A nanobody against a DUF6634 family protein

The target was a DUF6634 family protein from Rhodopseudomonas palustris, possibly a single domain of it. Its site combined a helical stretch near the N-terminus with neighbouring strands and loops. All structures and outcomes described here were computed, and none was tested in the laboratory.

Target sequence: MHTDESVLQAAAEFDRVMAAGGPDDALLDASPSLDRWEVEPYAGHTRLSGVVYDHPYLPDGHLISTSLLIKMDRRNRWARTLSRWYRLRHPK

Starting nanobody: DVQLVESGGGLVQPGGSLRLSCAASESISRYNYMAWYRQGPGEQRELVAVILLAGLTDYADSVKGRFTISRDNAKNMVYLLMSNLRPEDTAVYYCNRGASGPWGQGTQVTVSS

Computed backbone of the complex, before any changes:
């Protein structure tokens, strides 16, 4: 999907955003969201699955699996994968 | 909350090697990524190396080919093997699972002739 970003670049962006206090609403409003999401093991790593909305490349309502998960915050309802930020709707 | 303790730093000549260790107080097998950072005198902390849960790694350009990150989930350890050290590698080195958590004391690496 967002395949031109290295693991280091994704981690560095995540760290920068977190040092600034975490993703704000402007960032998350520009991000896709996942509904009925769940944590999915994959090849020794972790990713998310869920029904996506507002994705830059995919139609709304598609069931997807994300790229590898860097971190999620269930309290503040967001996740960062290698490719992008997601707003989290309801868990499955 | 996990506690992370860095060790293995020291004084080394240019071209030398060191292995840094990061001991975690609890299982690291659940952490999607672990990383090493460093902070030189008067500088901001910078990301040096990352390792994902299953061993996928990446490195800052300044250390690529010279540093190797590894993890031992069974021992709750993360390592940074540093080779061909240069004076510009002088810094306090930290491990973490992202930049937002509590930081340990770090371990000082000094590369000087």
């Amino acid at each position: 999907m967002h395949t031109d970003e290295s693991v280091l670049q994704a981690a560095a962006e995540f760290d920068r955003v977190m040092a600034a206090g975490g993703p704000d609403d402007a960032l998350l409003d520009a991000s896709p969201s996942l509904d009925r999401w769940e944590v999915e093991p994959y090849a020794g790593h972790t990713r998310l699955s869920g029904v996506v909305y507002d994705h830059p490349y995919l139609p709304d309502g598609h069931l997807i699996s994300t790229s590898l998960l860097i971190k999620m915050d269930r309290r503040n309802r967001w996740a960062r994968t290698l490719s992008r930020w997601y707003r989290l709707r309801h868990p499955k | 909350d996990v506690q992370l303790v860095e060790s293995g730093g020291g004084l080394v000549q240019p071209g030398g090697s060191l292995r840094l260790s990061c001991a975690a107080s609890e299982s690291i097998s659940r952490y999607n990524y672990m990383a090493w950072y460093r902070q030189g005198p008067g500088e901001q902390r910078e990301l040096v190396a990352v390792i994902l849960l299953a061993g996928l790694t990446d490195y800052a350009d300044s250390v690529k080919g010279r540093f190797t990150i590894s993890r031992d989930n069974a021992k709750n350890m993360v390592y940074l093997l540093m080779s061909n050290l240069r004076p510009e590698d002088t810094a306090v080195y930290y491990c973490n699972r992202g930049a937002s958590g509590p930081w340990g004391q770090g371990t000082q690496v000094t590369v000087s002739s």

Numbering runs sequentially along each chain, not by an antibody scheme. At the start, the binder's CDR2 lay against target Val7, Leu8, Gly44, His45 and Leu82, while CDR1 reached Ala11, Phe14, Thr46, Leu69 and Ile70. CDR1, CDR3 and the framework all met target Asp15. The starting design served as the first lead.

1. D58L was predicted to be harmful. The binder's Asp58, in CDR2, had hydrogen-bonded to target Ser6 and the Leu8 backbone while resting against Val7 and Leu8. Leucine cannot make those side-chain bonds and may have been too bulky, but the mutant could not be placed reliably.

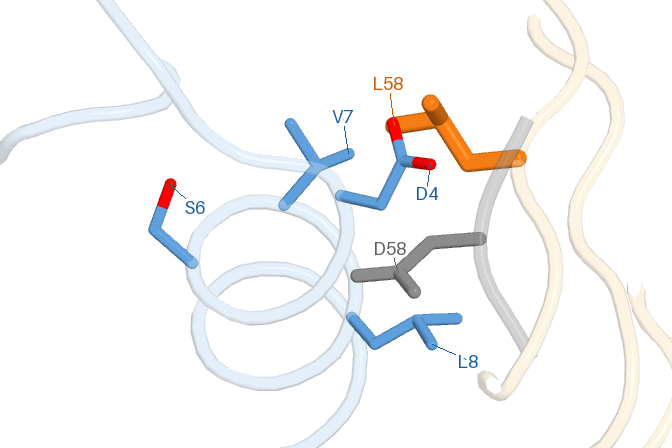
D58L beside target Asp4, Ser6, Val7 and Leu8, with the old side chain gray, the new one orange and target residues blue. These views use one predicted model apiece and draw its polar contacts as dashes; the text counts only contacts that most of the models share.

2. L53M/A99R was predicted to be neutral. In CDR2, Met53 settled against target His45, which leucine had only grazed. In CDR3, Arg99 reached target Met18 but gave up alanine's contact and backbone hydrogen bond with Asp15, and binder Tyr33 left Phe14. Gains and losses may have cancelled, and neither swap was kept.

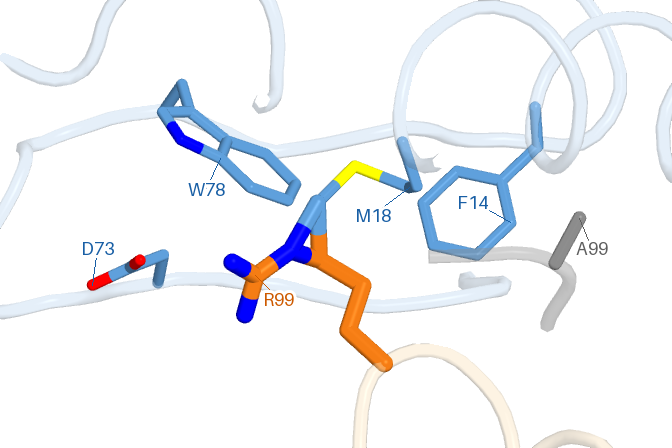
A99R near target Phe14, Met18, Asp73 and Trp78, with the old binder laid onto the new pose.

3. G98K was predicted to be strongly deleterious. Gly98 in CDR3 had lain at the edge of target Asp15, where lysine might seem a natural partner, yet no dependable arrangement emerged. The loop may have needed glycine's small size or backbone freedom.

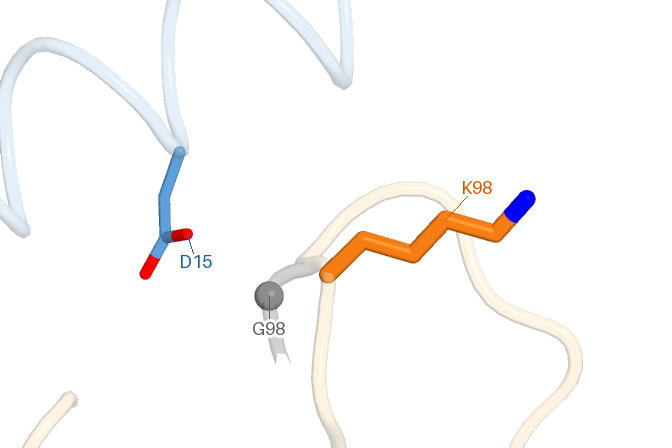
G98K beside target Asp15.

4. Y59H was predicted to be helpful and became the current lead. Both side chains at this CDR2 position only brushed target Leu8. Elsewhere, binder Val50 shifted from target Val7 to Ala11, and Leu52 lost His45. These contacts did not clearly explain the gain.

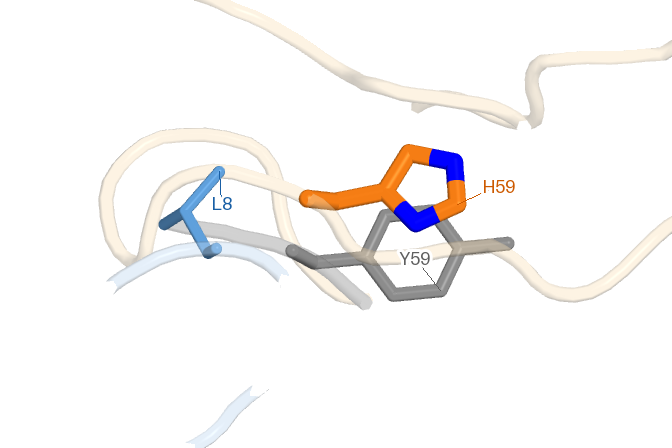
Y59H beside target Leu8.

5. L56P was predicted to be very harmful. Leu56 in CDR2 had rested on target Val7, and the mutant's position on the target was uncertain. Proline restricts the backbone and lacks an amide hydrogen, so it may have distorted the loop.

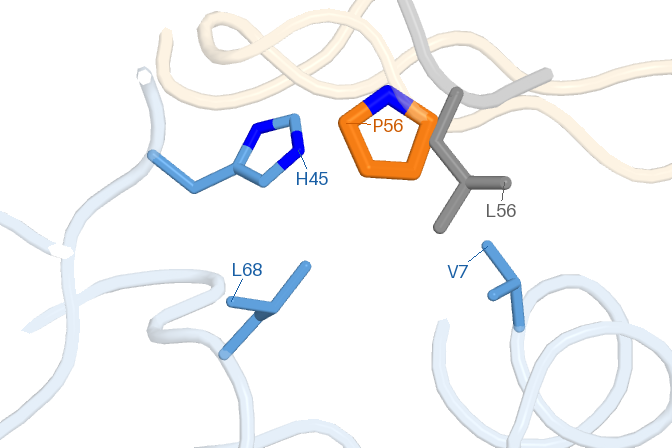
L56P near target Val7, His45 and Leu68.

6. L52Y/L53Y was predicted to be deleterious. In CDR2, Tyr52 kept leucine's contacts with target Leu68 and Leu82 and added Val7 and Ile70, while Tyr53 stayed on His45. Binder Ala54, however, lost Gly44. The larger rings may have displaced the loop, though their effects could not be separated.

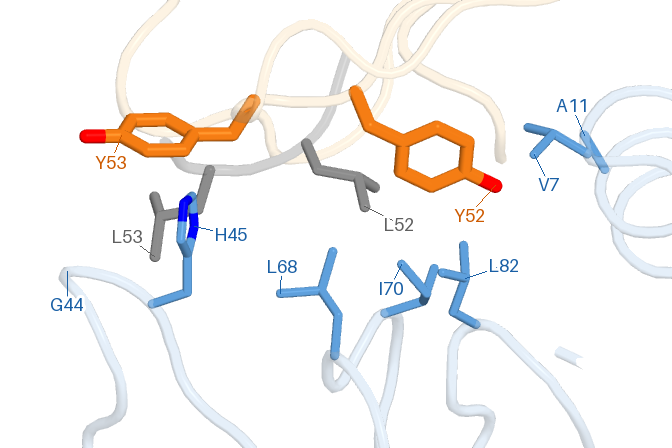
L52Y/L53Y among target Val7, Gly44, His45, Leu68, Ile70 and Leu82.

7. D58G was predicted to be highly beneficial and became the current lead. Glycine surrendered aspartate's packing on target Val7 and Leu8 and its bond to the Leu8 backbone. In exchange, binder His59 hydrogen-bonded to target Asp4 through both backbone and side chain, and Leu56 reached His2. Removing bulk, along with a negative charge near Asp4, probably let CDR2 settle closer. That would also fit leucine's poor showing here.

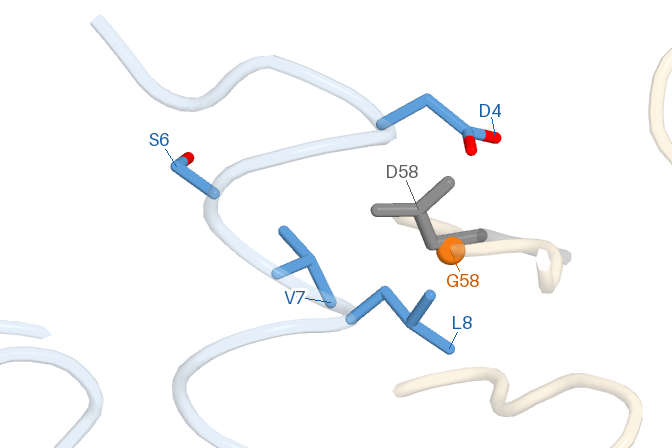
D58G beside target Asp4, Ser6, Val7 and Leu8.

8. A54G/A99R was predicted to be helpful, and both swaps entered the current lead. Gly54 kept its backbone bond to target His45 and replaced alanine's packing with a backbone-to-backbone bond to Gly44. Arg99 traded alanine's backbone bond to target Asp15 for a salt bridge and stretched along Met18 and Ala19. Binder Tyr33 and Tyr37 lost their bonds to Asp15, while Leu47 gained contact with it. Arg99 had made no such bridge in mutant 2, so its value may have depended on its surroundings.

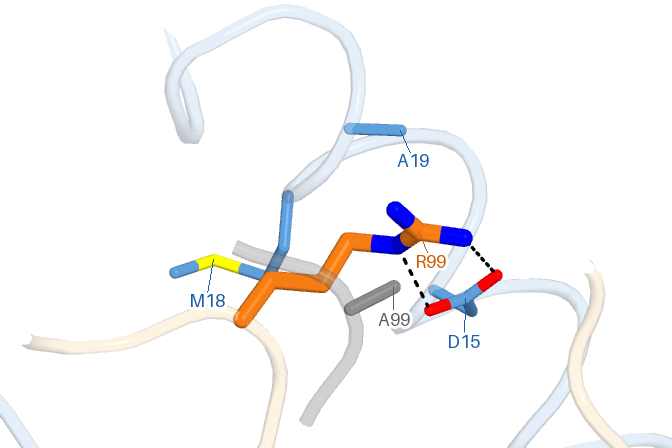
A99R beside target Asp15, Met18 and Ala19.

9. R99T was predicted to be strongly harmful. Threonine held no lasting contact with the target, forfeiting the Asp15 salt bridge and the packing on Met18 and Ala19. Binder Tyr33 and Tyr37 bonded to Asp15 again without making up the loss. Arginine's reach and charge therefore appeared important in this lead.

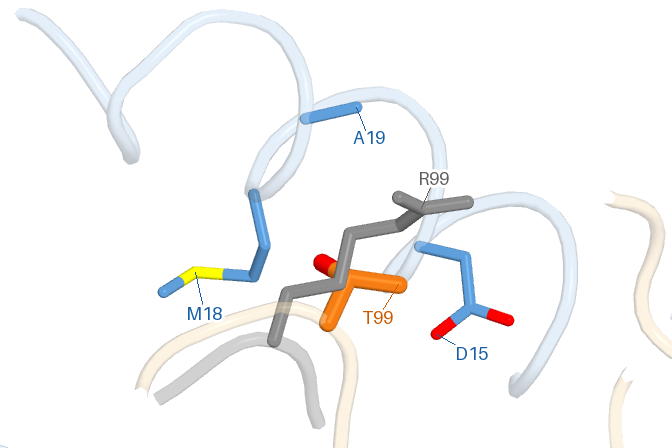
R99T near target Asp15, Met18 and Ala19.

10. L52F was predicted to be highly deleterious. Like tyrosine earlier, phenylalanine kept target Leu68 and Leu82 and added Val7 and Ile70. But binder residues 52 and 53 both came off target His45, and Gly54 lost its bond to that residue. The ring probably pushed CDR2 out of place, showing how extra hydrophobic contact can carry a cost.

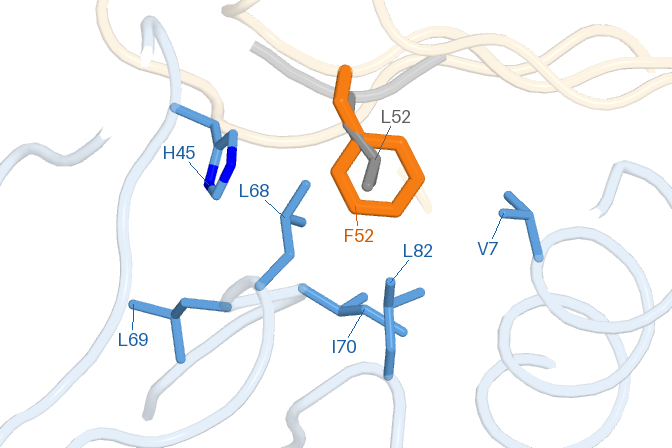
L52F among target Val7, His45, Leu68, Ile70 and Leu82.

11. G55P/G58S was predicted to be harmful. In CDR2, Pro55 merely skimmed target His45, as glycine had. Ser58 bonded to target Asp4 and pressed against Val7 and Leu8, but binder Asn32 lost Thr46 and Leu69. Either a stiffer loop or renewed bulk at position 58 could have shifted the binder.

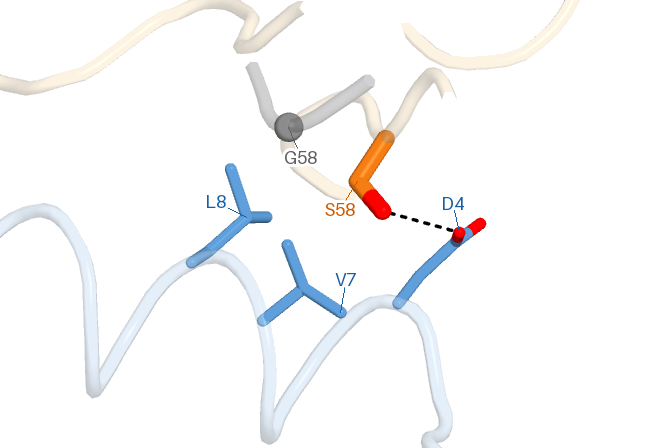
G58S beside target Asp4, Val7 and Leu8.

12. V50M/L56N was predicted to be deleterious. In CDR2, Met50 added target Val7 to valine's Ala11 contact, whereas the polar Asn56 largely gave up leucine's packing on His2 and His45. Binder Asn32 moved its bonding from Thr46 to the Leu69 and Ile70 backbone, and Tyr33 left Ala11. Either swap could have been responsible.

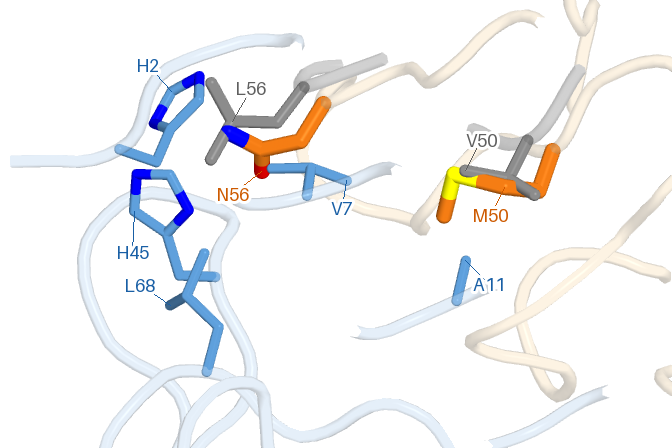
V50M/L56N near target His2, Val7, Ala11, His45 and Leu68.

13. T57A was predicted to be harmless, though no improvement, and was not kept. This CDR2 swap removed threonine's hydrogen bond to target Asp4, while binder Leu56 gained Val7. The bond seemed dispensable, perhaps because binder His59 also engaged Asp4.

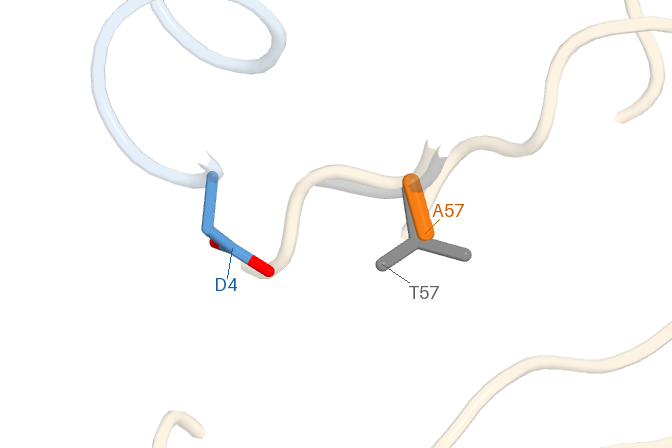
T57A beside target Asp4.

14. Y33W was predicted to be very harmful. In CDR1, tryptophan touched the same target residues as tyrosine: Ala11, Phe14 and Ile70. Binder Leu53 lost His45, and Tyr37 replaced Leu47 against Asp15. The larger ring may have nudged the binder, but the contacts hardly explained so large a loss.

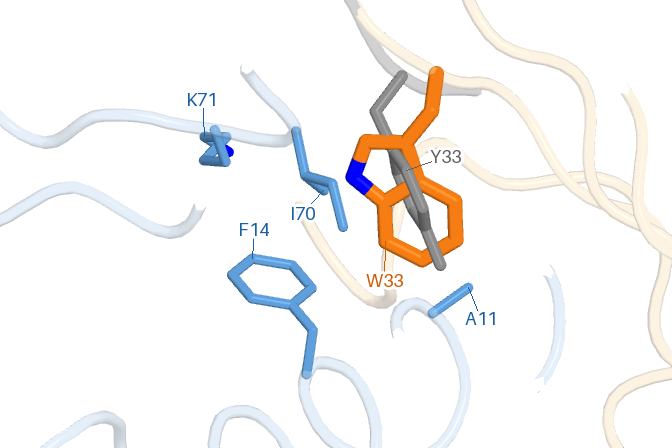
Y33W among target Ala11, Phe14, Ile70 and Lys71.

15. N32D was predicted to be strongly deleterious. Asn32 in CDR1 had hydrogen-bonded to target Thr46 and leaned on Leu69. Aspartate instead formed a salt bridge with Lys71, and binder Leu53 and Leu56 both lost His45. The new charge apparently drew the loop away from a more useful position.

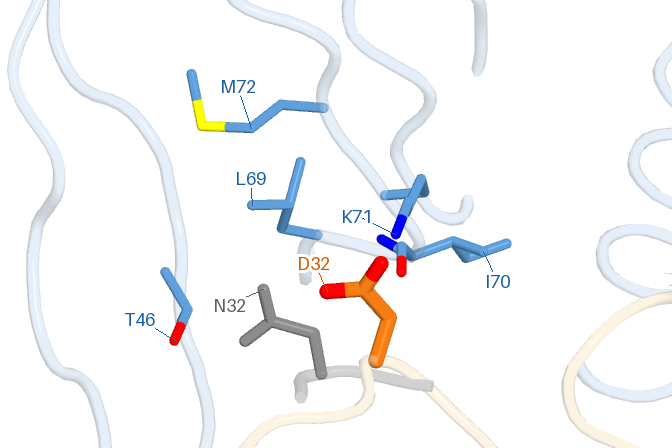
N32D near target Thr46, Leu69, Ile70 and Lys71.

16. S100Y was predicted to be very harmful. At this CDR3 position, tyrosine came no nearer to a firm contact with target Met18 or Lys71 than serine had, and binder Leu53 lost His45. The added bulk found no partner, but the size of the penalty remained unexplained.

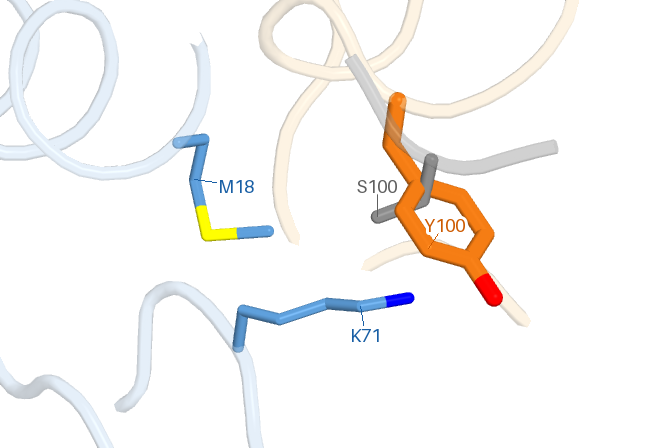
S100Y near target Met18 and Lys71.

17. Y33F/G55A was predicted to be highly deleterious. Phe33 kept target Ala11 and Phe14 but exchanged Ile70 for Asp15, and Ala55 lost glycine's faint contact with His45. Binder Asn32 also left Thr46 and Leu69. The missing hydroxyl, the added methyl group or both may have been to blame.

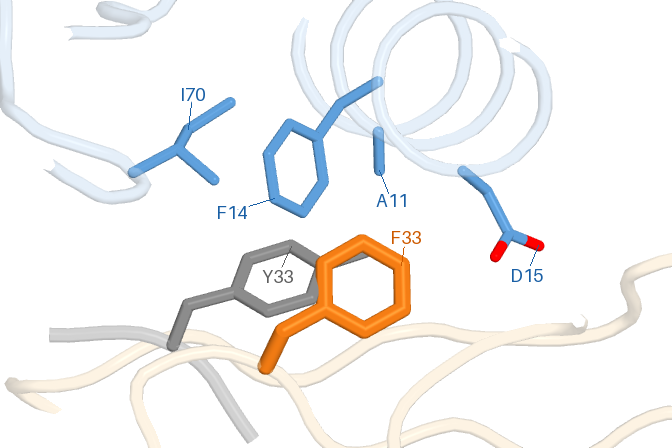
Y33F among target Ala11, Phe14, Asp15 and Ile70.

The best design overall was mutant 8, carrying A54G/D58G/Y59H/A99R. It was predicted to be far better than the start, and its interface was modelled with confidence.

Final nanobody: DVQLVESGGGLVQPGGSLRLSCAASESISRYNYMAWYRQGPGEQRELVAVILLGGLTGHADSVKGRFTISRDNAKNMVYLLMSNLRPEDTAVYYCNRGRSGPWGQGTQVTVSS

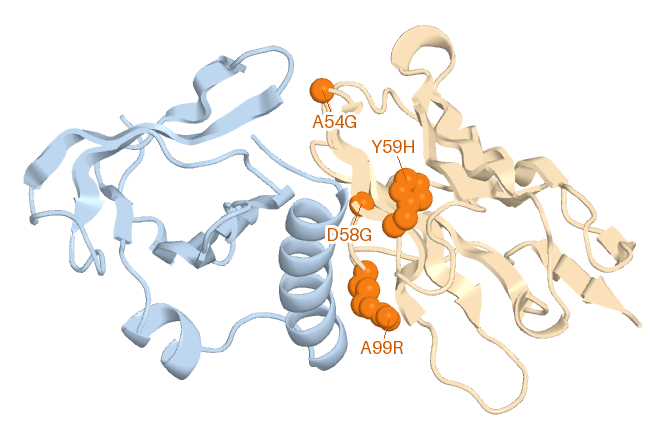
The final complex, with the target pale blue, the binder pale orange and side chains that differ from the start as orange spheres.

The predictions favored a binder that could bring CDR2 close to this target. That meant glycine at binder position 58, beside a His59 that bonded to target Asp4. Gly54 bonded along target Gly44 and His45, although its benefit was never isolated. Leucine suited position 52, against target His45, Leu68 and Leu82, and Leu56 covered His2 and His45. Elsewhere the predictions favored a long, positive Arg99 across target Asp15, Met18 and Ala19, Tyr33 against Ala11, Phe14 and Ile70, and a neutral, polar Asn32 at Thr46. Binder Thr57 tolerated alanine, and the like charges of binder Arg97 and target Lys71 remained an untested weak point.

The predictions disfavored aromatic rings at binder positions 52 and 100, tryptophan at 33, a negative charge at 32, proline at 56, lysine at 98 and threonine at 99. Swaps that replaced Gly55 also fared poorly, though always in company with another. Added contacts often accompanied a worse prediction when the binder lost its hold on target His45 or Thr46.